Client: This site on a Myxococcota hemerythrin-like domain-containing protein is helical, with acidic and basic side chains interspersed with alanines and other nonpolar residues. How does a nanobody cover the greasy parts while accommodating the charges?

Target: MSRPEALALQRTLTRSYPDEVSVIQTYREQHRKALEIAERLVAASDAAEDAKATRRTLSELAGALRVHLAMEDRSLYPALAKHTDATIRGTATRFQKEMGGLSDALQDYSQRWTSTAIAGDWAGFRSETRAIVRALDERIRREERELYPLL

Starting nanobody: QVQLVESGGGLVQAGASLRLSCAASGSISINKIFLMGWYRQAPGKQRELVAAIYDGFEAANYADSVKGRFTISRDRAKNMVYLQMNSLKPEDTAVYYCNFRFYRSGKTQESWGQGTQVTVSS

Consultant: We can compare changes with the working design, the best one so far, numbering each chain sequentially rather than by an antibody scheme. All structures and outcomes here are computed predictions, untested by experiment.

Client: Start with Tyr103Asp in the binder's CDR3. Does binding go up, go down or stay flat?

Consultant: Down, sharply, in the prediction. Tyr103 rests against the target's Asp104, and the variant has no reliable placement. Setting one carboxylate beside another probably causes repulsion.

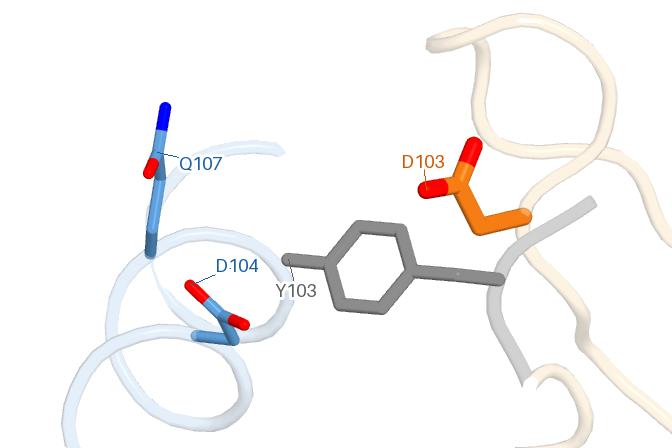
Tyr103Asp is shown near target Asp104 and Gln107, with the old side chain gray, the new one orange and target residues blue. These views use one predicted model apiece and draw its polar contacts as dashes; the text counts only contacts that most of the models share.

Client: True or false: Tyr54Asp in CDR2 makes it a weaker binder.

Consultant: True, it is predicted to be much weaker. Tyr54 covers a nonpolar patch formed by target Ala105, Ala131, Ile132 and Ala135. Aspartate is short and costly to remove from water, which may be why no convincing complex emerges.

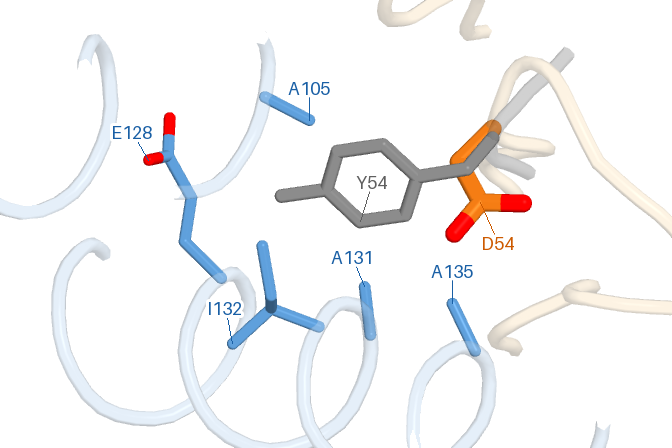
Tyr54Asp, overlaid on the working design's pose, is shown with target Ala105, Ala131, Ile132 and Ala135.

Client: Does Glu58Tyr, also in CDR2, weaken binding?

Consultant: Yes, predicted binding falls steeply. Glu58 hydrogen-bonds to target Glu138 through its backbone, which tyrosine could also do. The variant's position is nevertheless uncertain, and the contacts don't explain why.

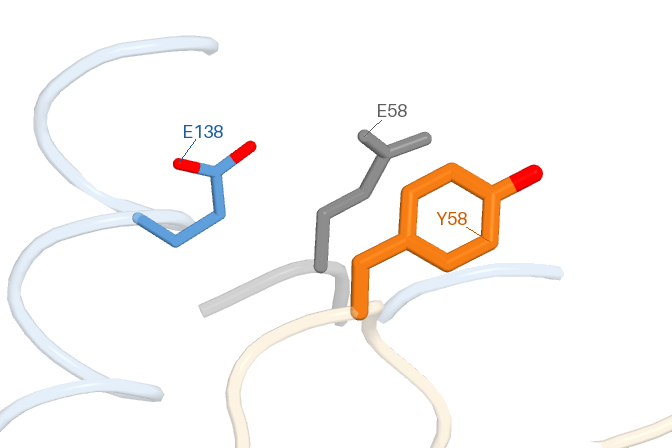
Glu58Tyr is shown beside target Glu138.

Client: Up, down or flat for Arg101Tyr in CDR3?

Consultant: Far down, as modelled. Arg101 forms a salt bridge with target Glu128 and lies against target Arg112 despite their like charges. With tyrosine, the binder finds no dependable fit, suggesting that the salt bridge is worth more than relief from that repulsion.

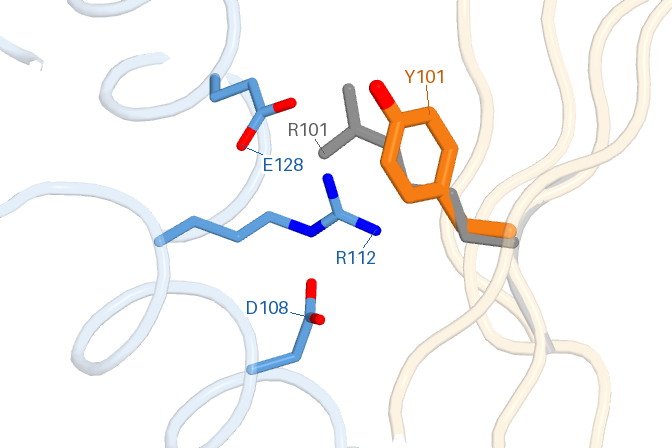
Arg101Tyr, superimposed on the working design's pose, is shown with target Asp108, Arg112 and Glu128.

Client: True or false: Ala60Gln in CDR2 weakens the interaction.

Consultant: True, with a large predicted loss. Ala60 only grazes target Arg134, and the glutamine variant cannot be placed with confidence. The loop may need a small residue here, though so faint a contact offers little explanation.

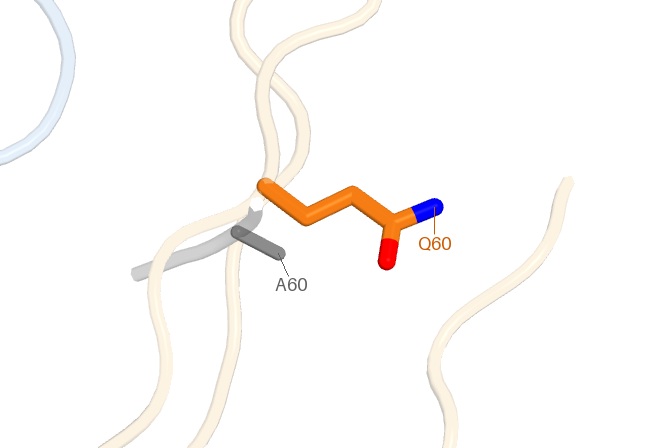
Ala60Gln is shown with no target residue close enough to draw.

Client: Does combining Tyr54Asn with Tyr103Lys weaken binding?

Consultant: Yes, the computed result is far worse, with no trustworthy pose. The pair removes one ring from the target's nonpolar patch and another from beside its Asp104. Asparagine seems a poor cover for that patch, but this trial cannot separate the changes.

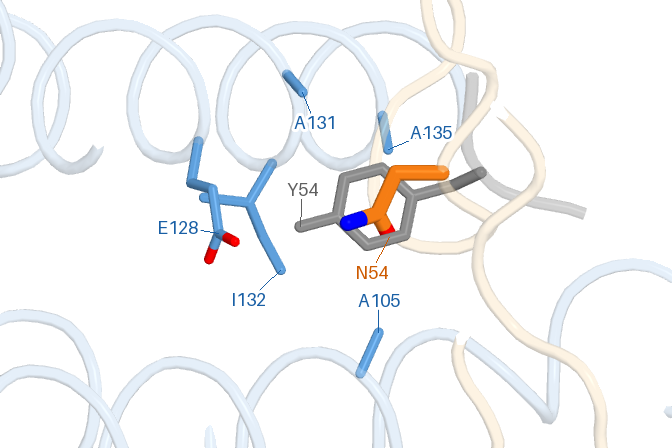
Tyr54Asn, laid onto the working design's pose, is shown with target Ala105, Ala131, Ile132 and Ala135.

Client: Which way does binding move with Phe57Tyr and Glu58Arg together in CDR2?

Consultant: Up, in the prediction, so both enter the working design. Phe57 sits against target Met99, Leu102, Ala135, Glu138 and Arg139. Tyrosine keeps most of that packing and adds a hydrogen bond to the Met99 backbone.

Arg58 retains the backbone bond to Glu138 and may suit that acid better, though it lies near the target's positive Arg142. Elsewhere, a like-charge encounter between binder Lys67 and target Arg130 disappears. Neither change can take the credit alone.

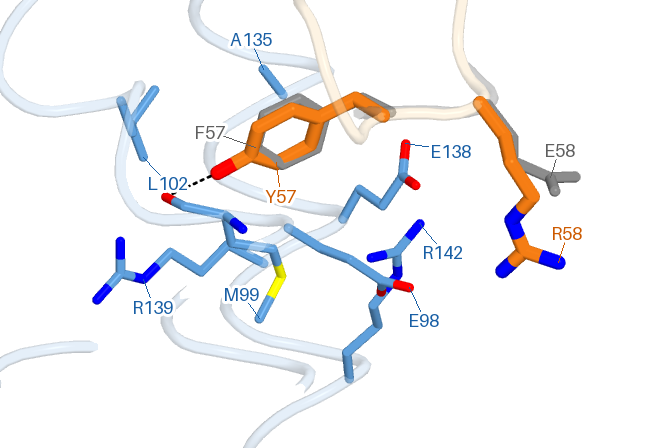
Phe57Tyr and Glu58Arg are shown with target Met99, Leu102, Ala135, Glu138, Arg139 and Arg142.

Client: True or false: Tyr54Arg with Asn61Phe, both in CDR2, gives a weaker binder.

Consultant: True, far weaker by prediction, and no clear binding arrangement remains. Arginine brings charge to the nonpolar patch. Asn61 touches target Ala131 and hydrogen-bonds to the backbone of target Ser127, a bond that a phenylalanine side chain cannot make. Either change could be responsible.

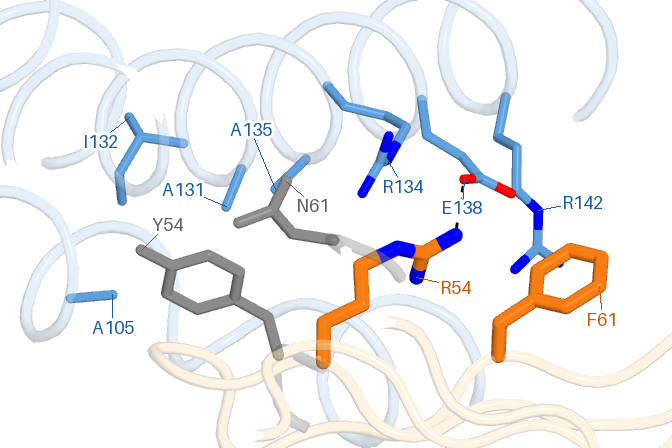
Tyr54Arg and Asn61Phe are shown with target Ala105, Ala131, Ile132, Arg134 and Ala135.

Client: Does Gly56Glu in CDR2 weaken binding?

Consultant: Yes, a large drop is expected. Gly56 just brushes target Glu98, Glu138 and Arg142, and the variant has no settled position. Glutamate may repel the nearby acids, or the loop may need glycine's backbone freedom.

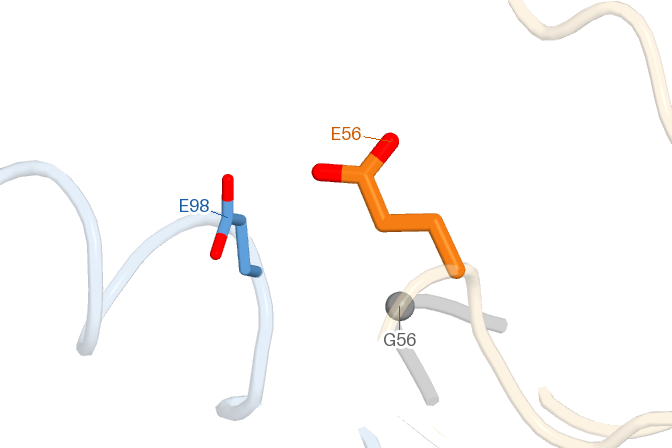
Gly56Glu, overlaid on the working design's pose, is shown near target Glu98.

Client: Up, down or flat for Tyr103Lys by itself?

Consultant: Up, by a wide predicted margin, and it is carried forward. Lysine still lies against target Asp104 and adds a salt bridge to it, although binder Thr108 loses its hydrogen bond to target Asp108. Charge pairing would explain the contrast with aspartate at this position. It also casts suspicion on Tyr54Asn in the earlier pair, though the working design has changed since then.

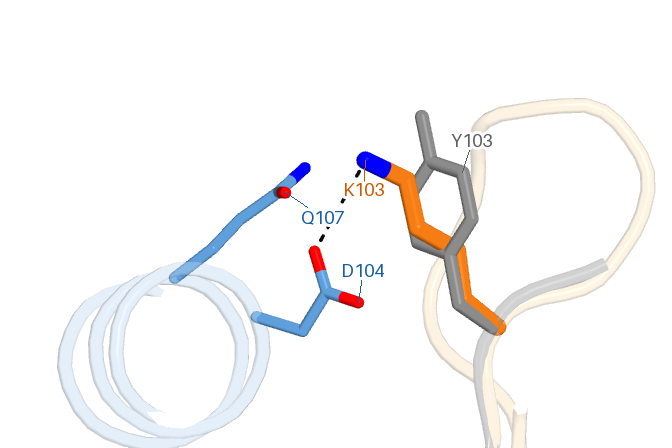
Tyr103Lys is shown with target Asp104 and Gln107.

Client: True or false: Tyr54Trp weakens binding.

Consultant: True, the predicted loss is large. Tyrosine's fit against the target's alanines and Ile132 gives way to an unreliable pose. Tryptophan is aromatic but bulkier, so I infer that the patch selects for shape as well as nonpolar character.

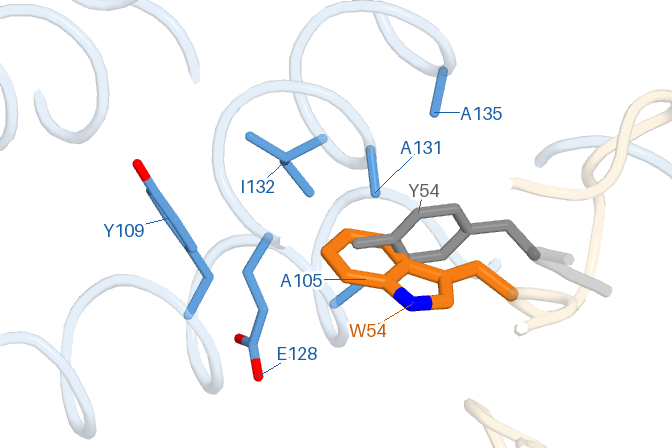
Tyr54Trp is shown with target Ala105, Tyr109, Glu128, Ala131, Ile132 and Ala135.

Client: Does Met36Val in CDR1 weaken binding?

Consultant: No, it is predicted to strengthen it, and valine stays in the working design. Neither residue touches the target consistently, so the contacts don't account for the gain. An effect on the nanobody's internal packing is possible.

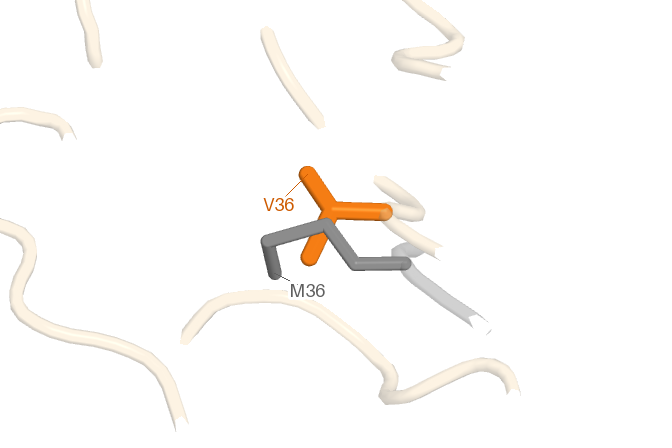
Met36Val is shown with no target residue within drawing range.

Client: Up, down or flat for Tyr57Phe together with Phe102Met in CDR3?

Consultant: Down a long way, as computed. Phe57 keeps the ring's packing but loses the hydrogen bond to the target's Met99 backbone. Binder position 102 has no lasting target contact either way.

The interface also shifts. Binder Lys32 gains a salt bridge to target Asp104, while binder Asn61 and Arg76 lose hydrogen bonds to target Ser127 and Lys97. The missing hydroxyl may matter, but Phe102Met could also disturb the loop.

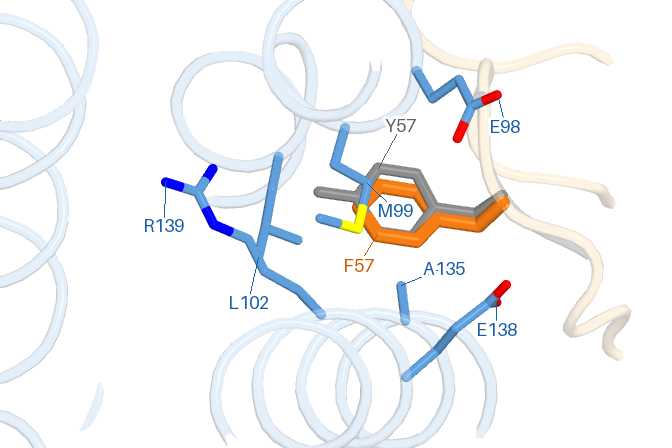
Tyr57Phe is shown with target Met99, Leu102, Ala135, Glu138 and Arg139.

Client: True or false: Tyr57Ala with Ala60Tyr makes a weaker binder.

Consultant: True, much weaker in the model. Ala57 touches target Leu102 and makes a backbone bond with target Glu98, but gives up most of the ring's contacts. Tyr60 scarcely reaches the target and loses the backbone bond that Ala60 now makes to target Arg134. Binder Arg58 also loses its bond to Glu138. CDR2 appears to reseat, and its new hydrogen bonds don't seem to compensate.

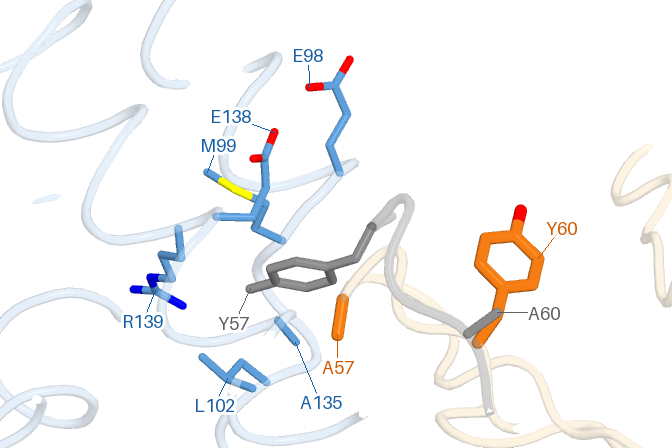
Tyr57Ala and Ala60Tyr are shown with target Glu98, Met99, Leu102, Ala135 and Glu138.

Client: Does Asp55Arg with Asn61Met, both in CDR2, weaken binding?

Consultant: Yes, heavily, according to the prediction. Asp55 only skims target Glu98, whereas arginine hydrogen-bonds to the backbone of target Gly100. Met61 lies against target Glu128 and Ala131 but lacks asparagine's bond to Ser127. Binder Tyr54 and Ala59 leave target Ala135, and Ala60 loses its bond to Arg134. The loop probably fits less well, through either change or both.

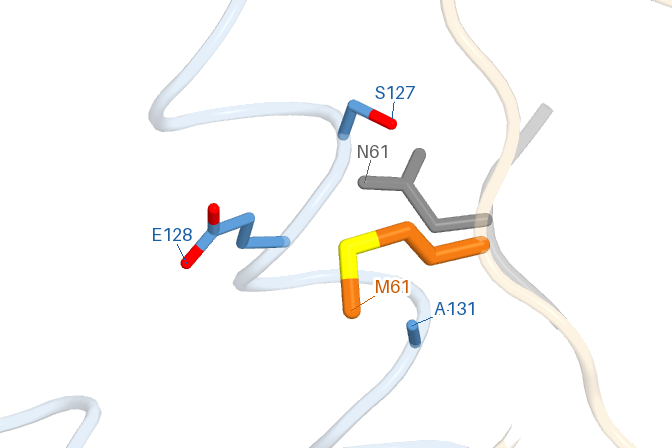
Asn61Met is shown with target Ser127, Glu128 and Ala131.

Client: Which design is best overall?

Consultant: The one carrying Met36Val, Phe57Tyr, Glu58Arg and Tyr103Lys. It is predicted to bind far better than the start, with a confidently modelled interface.

Final nanobody: QVQLVESGGGLVQAGASLRLSCAASGSISINKIFLVGWYRQAPGKQRELVAAIYDGYRAANYADSVKGRFTISRDRAKNMVYLQMNSLKPEDTAVYYCNFRFKRSGKTQESWGQGTQVTVSS

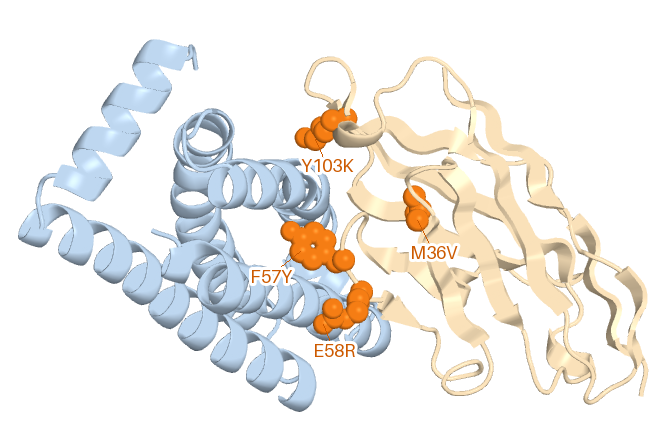
The final complex is shown with the target pale blue, the binder pale orange and side chains that differ from the start as orange spheres.

Client: So what does this target want from a binder?

Consultant: The predictions favor a closely fitted CDR2. Tyr54 covers the target's alanines and Ile132, while Tyr57 packs around Met99 and Leu102 and bonds to the Met99 backbone. The backbone of binder residues 58 to 60 bonds to target Glu138 and Arg134, and Asn61 supplies a polar partner for target Ser127. In CDR1, Phe34 lies over target Ala105, and valine is preferred to methionine at 36.

In CDR3, they favor positive side chains facing the target's acids. In the final model, Arg101 pairs with Asp108, while Lys103 rests on Asp104 and hydrogen-bonds to Gln107.

They argue against aspartate at binder position 103, charge or extra bulk at 54, glutamate at 56, and tyrosine at 58 or 101. Larger residues at 60 also look unfavorable, as does replacing Tyr57 or Asn61, although those last two warnings rest only on paired changes.